The target is Endonuclease III, a DNA repair enzyme, from Spirochaetota: MNRDLLSAMVVERLLQAWPKAETLLRHDNCYQLMIAVILSSRTTDAQVNVVTEKLFRRFPDAKSLAEADGEEVEDLIHSVGFYRVKARHIVAAAAALLEKFDGSVPESMEELLMIPGLGRKGANVVLGDCFGKPAIIVDTHFGRVVRRIGLSDSENPAIVEREVKSLIPSADQTDFSMAANLHGRYVCLSRNPRCSECVVQDVCRYFSDRNRSSDDR

The starting design is a 69-residue minibinder: MPPLSEEEIEEIVRVLREMGHRDLIDLPDEVVQKYGITDIDVKGGRVYLYVMYEGREERVDITEVMRRR

Predicted starting complex, target first:
């Protein structure tokens, strides 16, 4: 199977298995998105949107939120899960913007991970939505998945990125990057991959090679 | 009866330490559900765990267990 046909099938199936989690967090700017992402842990986007409508009217920028009375913040977000720690996180996150980043949301994963309450998944949402950064993110999970399937043969992340970008329509690249990462985290494990649960098992080079080797021996 | 035994607090603290850093809201769903955890907070140098116990939310100070190790 050529890589263009393989990539089209894999994209379709992985995006269906790992649908974009995009009942979208409402936001007018990157400050609002960052705060909403911090609130979204263990809470639906719909519920986050209910509280952020009030929260952003009261605290329209990082300065106002960083100076906020913590009990007022708790009251405004009371309906989201873990609202006490989240209130502390978003006040601290606003303060971090002022203290470390001149009031602006930073543009790199390393800097975003310095922000209280913002994990890697949330930082990826901020990078994608605010900065258009980068459509294909190659990490250990992504690289393993695309190599095993047969979309790339390289161990070099820059080569993997280039090869995969050439195979996947631009419109799907961000969603595919996330879907392939999640697939690697939960299904295509580094040890004992869960191939019986894998939606691309029938077109996967790794699975085909493992079965052929077993049958031949 | 306290909402959590010392052994239960020790188990939760072990999970929190394995998480490390500022990922407190990423507690595993099975831990949250098993112990009825509704929130966690750090305030005044102390760490509080909130749990649903006998139909009401109770605050448990876990700071001393956090400091033992």
């Amino acid at each position: 199977m050529n890589r263009d046909l393989l990539s089209a099938m894999v994209v379709e199936r992985l995006l269906q298995a790992w649908p974009k989690a995009e009942t979208l967090l409402r936001h007018d700017n990157c400050y609002q998105l960052m705060i909403a992402v911090i609130l979204s842990s263990r809470t639906t986007d719909a519920q986050v949107n209910v509280v952020t409508e009030k929260l952003f009217r009261r605290f329209p920028d990082a300065k106002s939120l960083a100076e906020a009375d913590g009990e007022e913040v708790e009251d405004l977000i009371h309906s989201v899960g873990f609202y006490r720690v989240k209130a502390r996180h978003i006040v601290a996150a606003a303060a971090a913007l002022l203290e470390k980043f001149d009031g602006s949301v930073p543009e790199s994963m390393e800097e975003l991970l310095m922000i209280p309450g913002l994990g890697r998944k949330g930082a990826n949402v901020v990078l994608g939505d605010c900065f258009g950064k980068p459509a294909i993110i190659v990490d250990t999970h992504f690289g393993r998945v695309v190599r095993r399937i047969g979309l790339s043969d390289s161990e070099n992340p820059a080569i993997v990125e280039r090869e995969v970008k050439s195979l996947i329509p631009s419109a799907d690249q961000t969603d595919f990057s996330m879907a392939a990462n999640l697939h690697g985290r939960y299904v295509c494990l580094s040890r004992n991959p869960r191939c019986s649960e894998c939606v691309v098992q029938d077109v996967c080079r790794y699975f085909s090679d493992r079965n052929r080797s077993s049958d031949d021996r | 009866m306290p909402p959590l035994s010392e052994e239960e607090i020790e188990e939760i603290v072990r999970v929190l330490r394995e998480m490390g850093h500022r990922d407190l809201i990423d507690l595993p769903d099975e831990v949250v559900q098993k112990y009825g955890i509704t929130d966690i907070d750090v305030k005044g140098g102390r760490v509080y765990l909130y749990v649903m116990y006998e139909g009401r939310e109770e605050r448990v100070d876990i700071t001393e267990v956090m400091r033992r190790r």

The site centers on the target's Phe82, Tyr83, Arg84, Val85 and Arg88, with Arg42, His89 and Leu113 around them. All structures and outcomes here come from computational prediction rather than measurement. Each step mutates the reference, the best binder so far, and only improvements are carried forward.

## Step 1: Asp39Ile, Val42Tyr, Tyr50Trp

The binder's Asp39 hydrogen-bonds to the target backbone at Tyr83, Arg84 and Val85 and forms a salt bridge with Arg84. Its Tyr50 leans on that arginine, while Val42's backbone bonds to target Arg88. Together, the mutations appear highly detrimental to predicted binding. No reliable pose emerges, plausibly because isoleucine cannot replace aspartate's polar bonds.

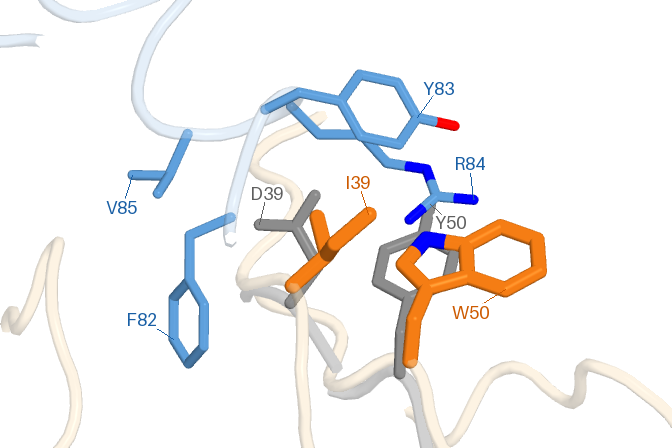
Asp39Ile and Tyr50Trp overlaid on the reference pose near target Phe82 to Val85, with old side chains gray, new ones orange and the target blue. In every panel, a dashed line is a polar contact in that particular model; only those that persist from model to model count as bonds in the text.

## Step 2: Val32Ile, Ile40Glu

Binder Val32 grazes target Arg42 and Phe82, and Ile40 rests on target Val85. This variant is predicted to bind more tightly and becomes the reference. Ile32 settles against Phe82, Glu40 keeps Val85 while adding a salt bridge to Arg88, and binder Asp23 gains a hydrogen bond to target His89. Better packing and charge pairing may both contribute.

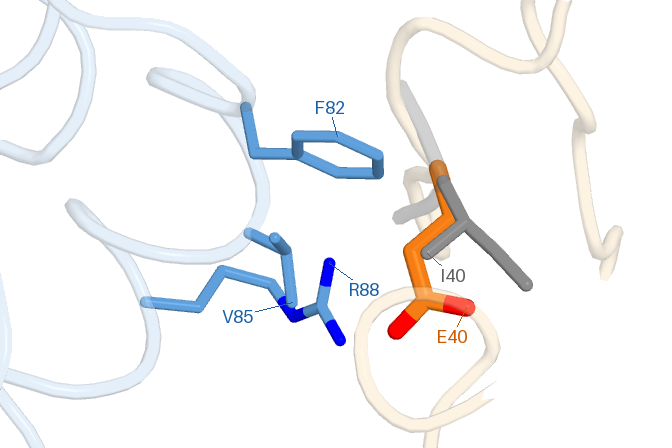
Ile40Glu with target Phe82, Val85 and Arg88.

## Step 3: His21Leu, Val42Glu

Binder His21 has no lasting target contact, and Val42 now lies against target Arg88. Carrying both mutations, the modelled complex appears far less stable. It has no dependable pose, which the old contacts do not explain.

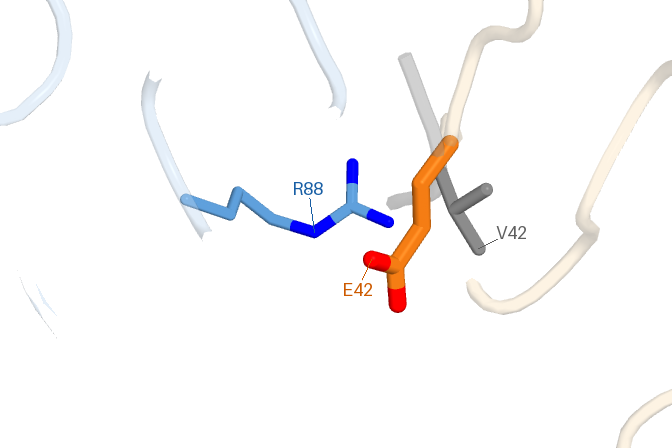
Val42Glu beside target Arg88.

## Step 4: Ile25Glu, Gln33Asp, Asp41Glu

Binder Ile25 touches target Phe82 and Val85, Gln33 has no regular partner, and Asp41 sits by target Arg84 and the like-charged Glu74. Swap in all three and predicted binding ends up much weaker. Glu25 loses Val85, and Glu41 remains near Glu74. A charge may be unwelcome on the hydrophobic patch.

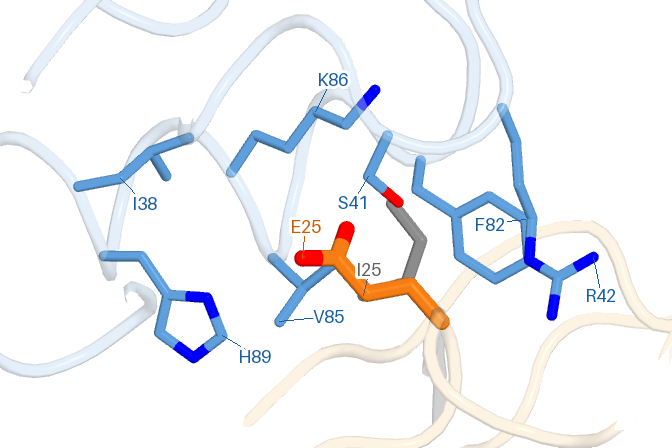
Ile25Glu near target Arg42, Phe82 and Val85, with the old binder overlaid on the new pose.

## Step 5: Leu27Phe, Ile37Leu, Asp41Met

The binder's Leu27 bonds through its backbone to target Arg42, Ile37 meets target Phe82, and Asp41 adjoins target Arg84. The combination badly hurts predicted binding. Phe27 keeps the bond and binder Asp23 reaches target Val85, but Leu37 and Met41 only brush the target. Looser packing may outweigh removing the repulsion from target Glu74.

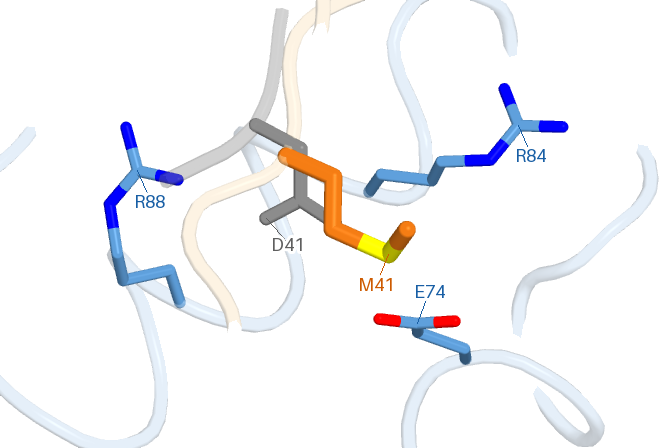
Asp41Met with target Glu74, Arg84 and Arg88.

## Step 6: Pro2Arg, Val42Glu

Binder Pro2 makes no consistent contact, while Val42 touches target Arg88. This pair is likely very detrimental, according to the prediction. The binder finds no convincing placement, for reasons the contacts leave unclear.

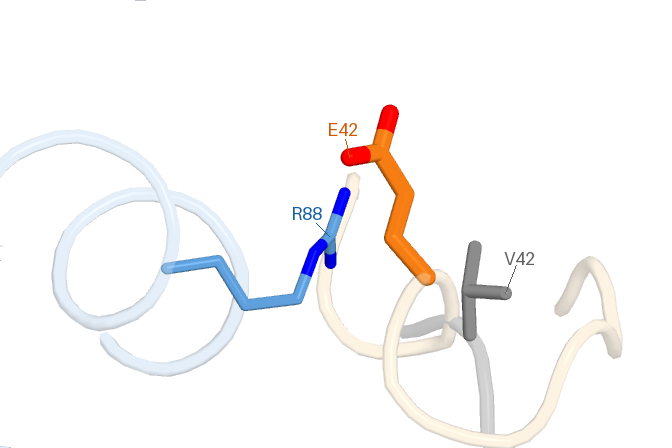
Val42Glu overlaid on the reference pose by target Arg88.

## Step 7: Thr38Gln, Tyr50Trp

Binder Thr38 skims target Phe82, and Tyr50 lies against target Arg84. These mutations appear strongly unfavorable for computed binding. The pose becomes uncertain. Tryptophan may be too bulky here, though it is never tested alone.

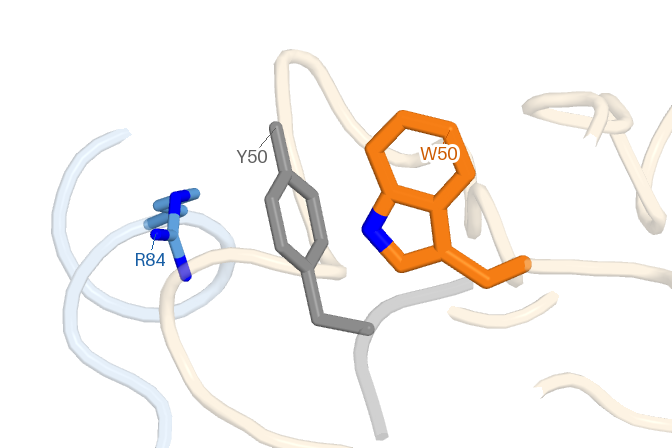
Tyr50Trp overlaid on the reference pose by target Arg84.

## Step 8: Asp26Glu, Ile32Ala

Binder Asp26 lightly touches target Arg42, and Ile32 sits on target Phe82. The variant is expected to bind far less tightly. No trustworthy pose remains, perhaps because alanine is too small to support packing around Phe82.

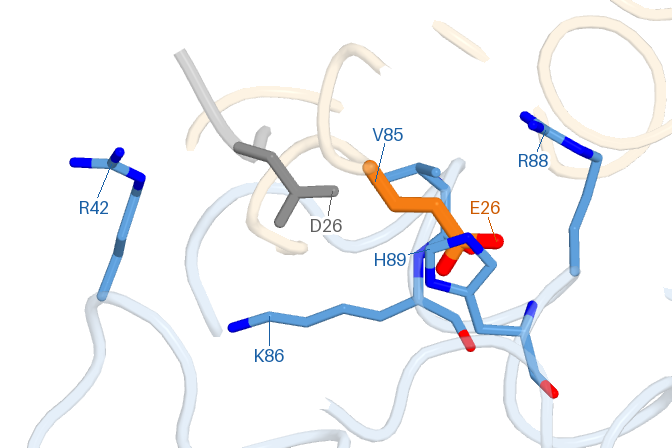
Asp26Glu overlaid on the reference pose near target Arg42, Val85 and His89.

## Step 9: Asp29Asn, Ile37Ala, Lys43Leu

Binder Asp29 forms a salt bridge with target Arg42, Ile37 contacts target Phe82, and Lys43 grazes target Glu74. With these mutations, the predicted complex looks much less stable. Its arrangement is unresolved. Losing a charge pair and a hydrophobic contact together could account for that.

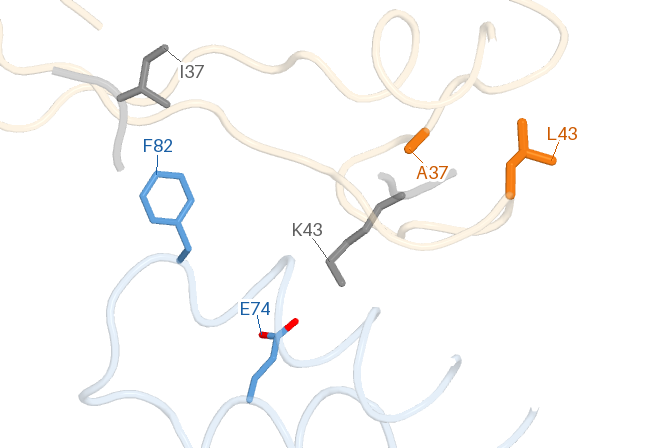
Lys43Leu and Ile37Ala overlaid on the reference pose by target Glu74 and Phe82.

## Step 10: Thr38Trp, Asp41Phe, Val42Tyr

Binder Thr38, Asp41 and Val42 share a strand, touching target Phe82 (faintly), Arg84 and Arg88 respectively. Put aromatics at all three and the binder ends up far weaker in the model. It has no clear pose, possibly because the rings crowd the strand.

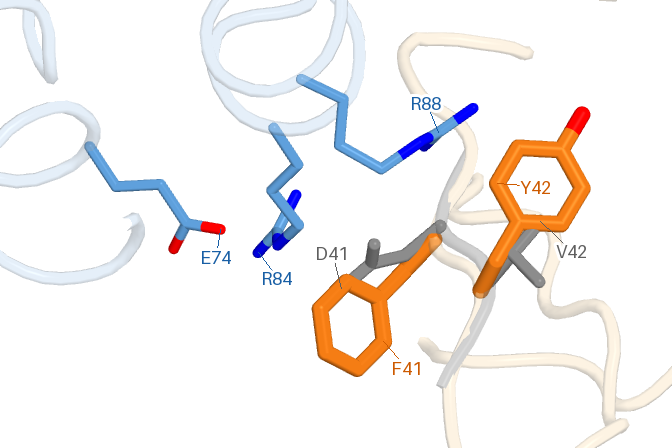
Asp41Phe and Val42Tyr overlaid on the reference pose by target Glu74, Arg84 and Arg88.

## Step 11: Met19Gln, Val42Glu

Binder Met19, in the first helix, has no steady partner on the target, and Val42 rests on target Arg88. The pair helps predicted binding and joins the reference. Gln19 still makes no lasting contact, and Glu42 lies against Arg88 without a salt bridge. The contacts do not explain the gain, and steps 3 and 6 suggest that Glu42's effect depends on its company.

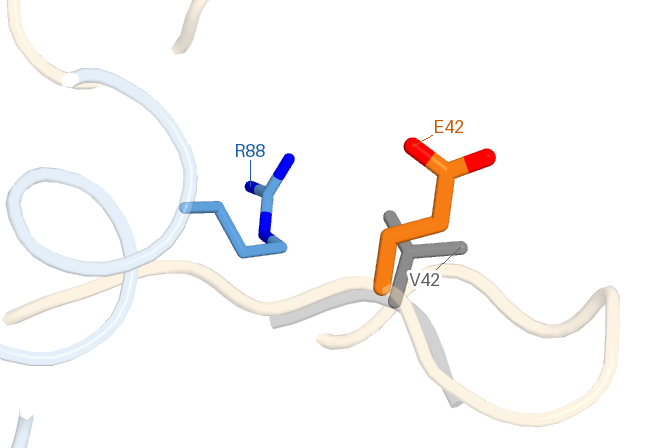
Val42Glu next to target Arg88.

## Step 12: Asp23Leu, Tyr50Glu

Binder Asp23 hydrogen-bonds to target His89, and Tyr50 flanks target Arg84. Relative to the reference, the prediction is for much poorer binding. No reliable pose is found. Leucine cannot make that hydrogen bond, and glutamate's charge may be no substitute for a ring against arginine.

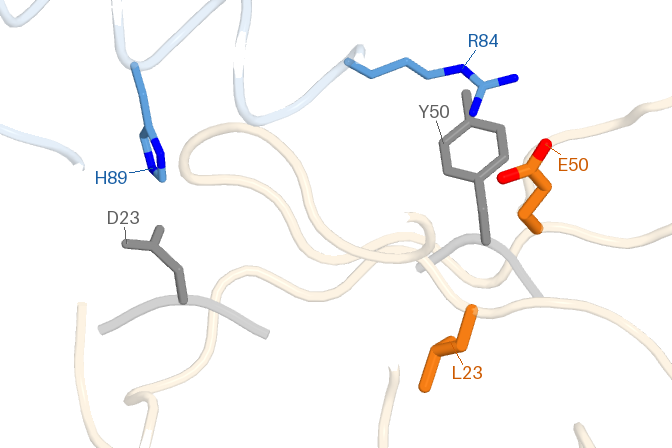
Asp23Leu and Tyr50Glu overlaid on the reference pose by target His89 and Arg84.

## Step 13: Glu8Asp, Leu16Tyr, His21Leu

None of these binder residues touches the target consistently. The trio appears beneficial to predicted binding, making this the new reference. The replacements make no steady contacts either, but binder Arg22 regains a starting hydrogen bond to the target's Leu113 backbone and adds one to Leu118's. Binder Ile25 loses touch with target Lys86. The effect is probably indirect, perhaps through repositioning Arg22's loop.

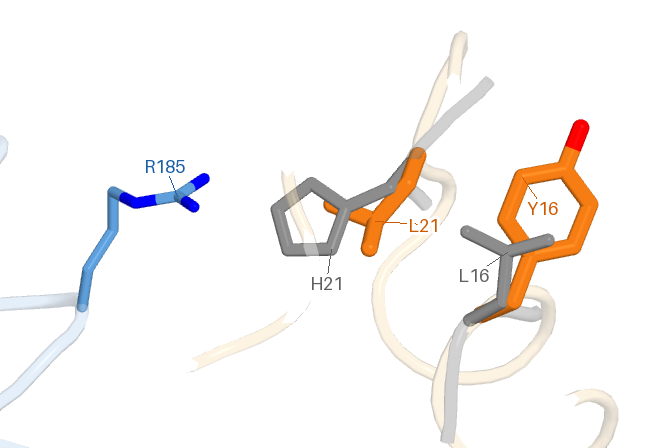
His21Leu and Leu16Tyr with target Arg185, the old binder overlaid on the new pose.

## Step 14: Ile32Tyr, Glu40Asp

Binder Ile32 now rests on target Arg42. Glu40 pairs with target Arg88 and shares a backbone hydrogen bond with target Val85. This variant is predicted to bind less tightly. Asp40 keeps those contacts and Tyr32 adds target Phe82, but binder Ile37 loses Phe82, Ile25 loses Val85, and Asp23 loses its bond to target His89. The larger ring or shorter acid may shift the fit.

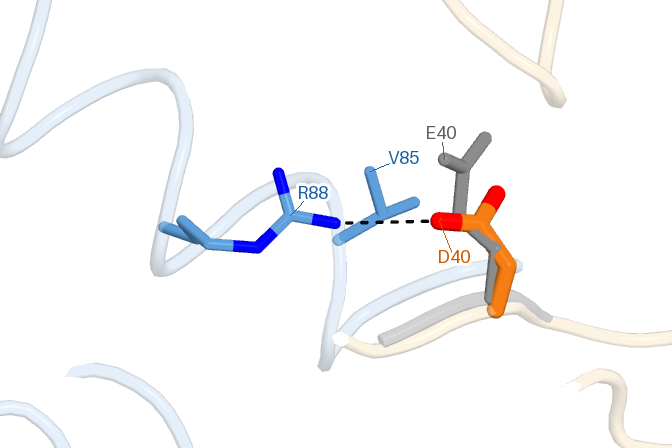
Glu40Asp with target Val85 and Arg88.

## Step 15: Ile32Leu, Thr38Val, Asp39Gln

Binder Ile32 touches target Arg42, Thr38 skims target Phe82, and Asp39 grips target Tyr83 to Val85. Carrying these mutations, the computed complex appears far less stable. Leu32 adds Phe82 and Val38 changes little. Gln39 loses the Tyr83 hydrogen bond and Arg84 salt bridge, and binder Glu57 also lets go of Arg84. A negative charge at 39 probably helps organize this network.

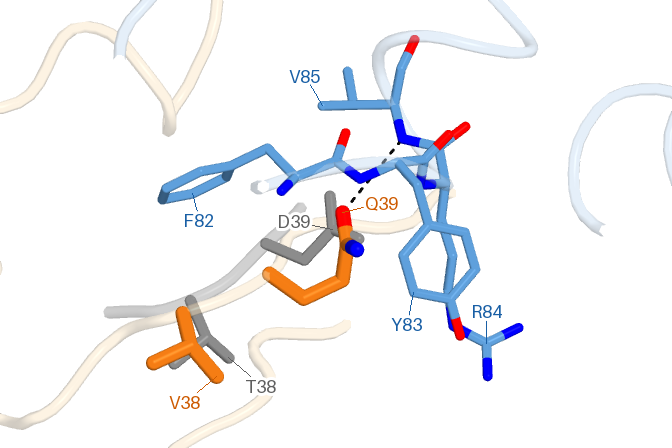
Asp39Gln and Thr38Val against target Phe82 to Val85.

## Step 16: Arg22Ser, Thr38Met, Asp39Lys

Binder Arg22 bonds to the target backbone at Leu113 and Leu118, Thr38 brushes target Phe82, and Asp39 pairs with target Arg84. Swap these in and expected binding ends up much weaker. There is no credible pose. Serine likely falls short of that backbone, while lysine would repel Arg84.

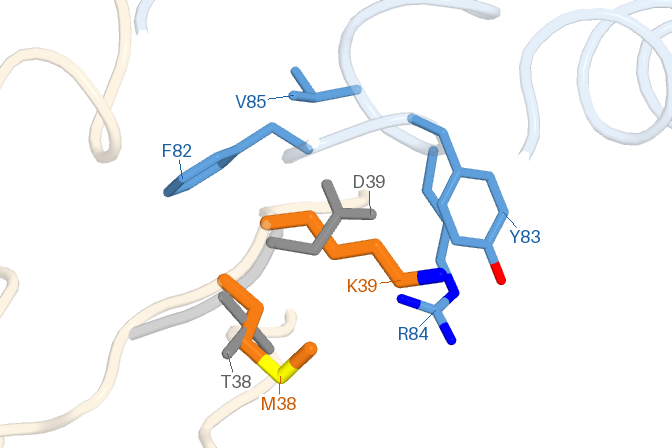
Asp39Lys and Thr38Met overlaid on the reference pose by target Phe82 to Val85.

## Step 17: Arg22Phe, Glu40Asp

Binder Arg22 reaches target Leu113 and Leu118, while Glu40 holds target Val85 and Arg88. This pair sharply hurts predicted binding. Asp40 again preserves its contacts, but Phe22 makes no lasting ones. The drop exceeds that in step 14, which also carries Asp40, suggesting that arginine's hydrogen bonds matter.

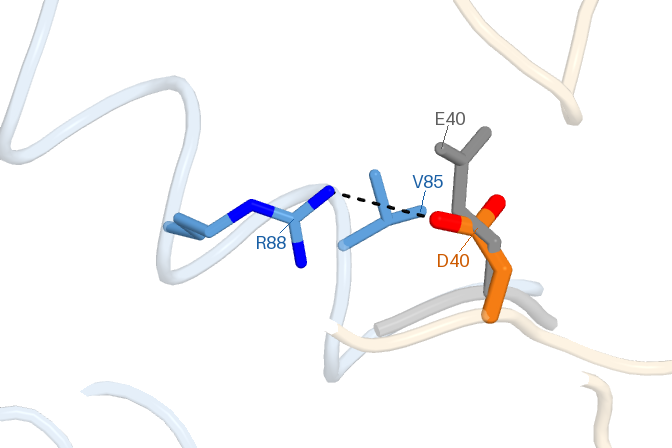
Glu40Asp beside target Val85 and Arg88.

## Step 18: Glu40Tyr, Glu42Val

Binder Glu40 forms a salt bridge with target Arg88, which Glu42 now only grazes. The mutations are likely detrimental to modelled binding. Tyr40 keeps target Val85 but loses the bridge, and Val42's backbone bonds to Arg88. Binder Ile25 gains packing against target Ser41 and Arg42, but Arg22 loses its bond to target Leu118 and Asp23 leaves target His89. Removing both acids also leaves binder Lys43 near Arg88, a probable repulsion.

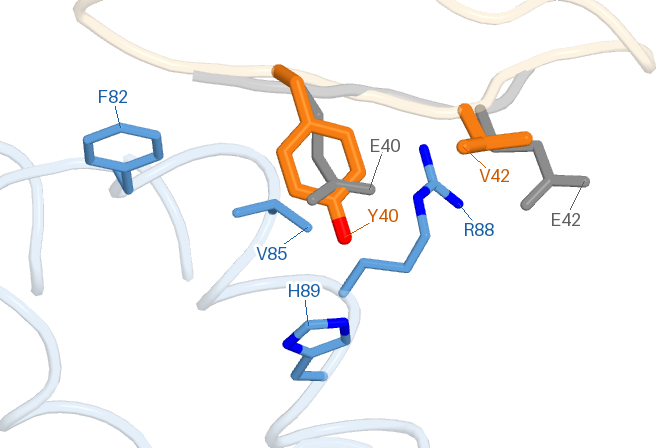
Glu40Tyr and Glu42Val with target Phe82, Val85, Arg88 and His89.

## What the target wants

The best design, from step 13, carries Glu8Asp, Leu16Tyr, Met19Gln, His21Leu, Val32Ile, Ile40Glu and Val42Glu. It is predicted to bind far better than the start, with a confidently modelled interface: MPPLSEEDIEEIVRVYREQGLRDLIDLPDEVIQKYGITDEDEKGGRVYLYVMYEGREERVDITEVMRRR

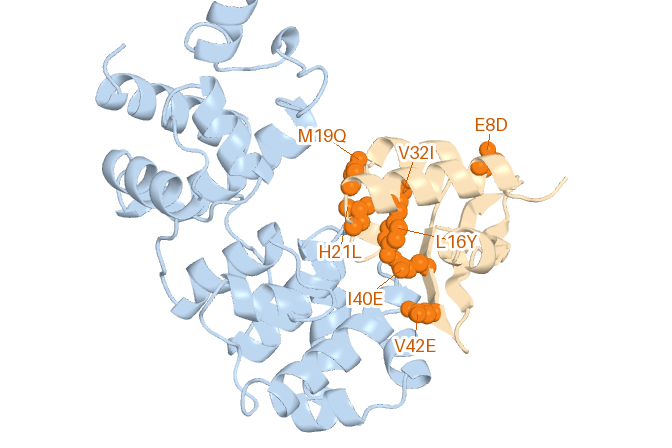
The final complex, with the target pale blue, the binder pale orange and mutated side chains as orange spheres.

Since mutations always come in groups, single-position lessons are inferences. The predictions favor acids facing the target's arginines: binder Asp39 and Glu57 at Arg84, Glu40 at Arg88, and Asp29 at Arg42. Asp39 looks central because it also binds the target backbone.

They also favor isoleucines at binder positions 25, 32 and 37, around target Phe82, Val85 and Arg42, and tyrosine at 50 against Arg84. In the binder's loop, Arg22 supplies long-reaching hydrogen bonds to the backbone of target Leu113 and Leu118, while Asp23 engages target His89.

The predictions argue against neutralizing or reversing those charges, shrinking the isoleucines or putting a charge among them, and loading the binder's first strand with aromatic rings.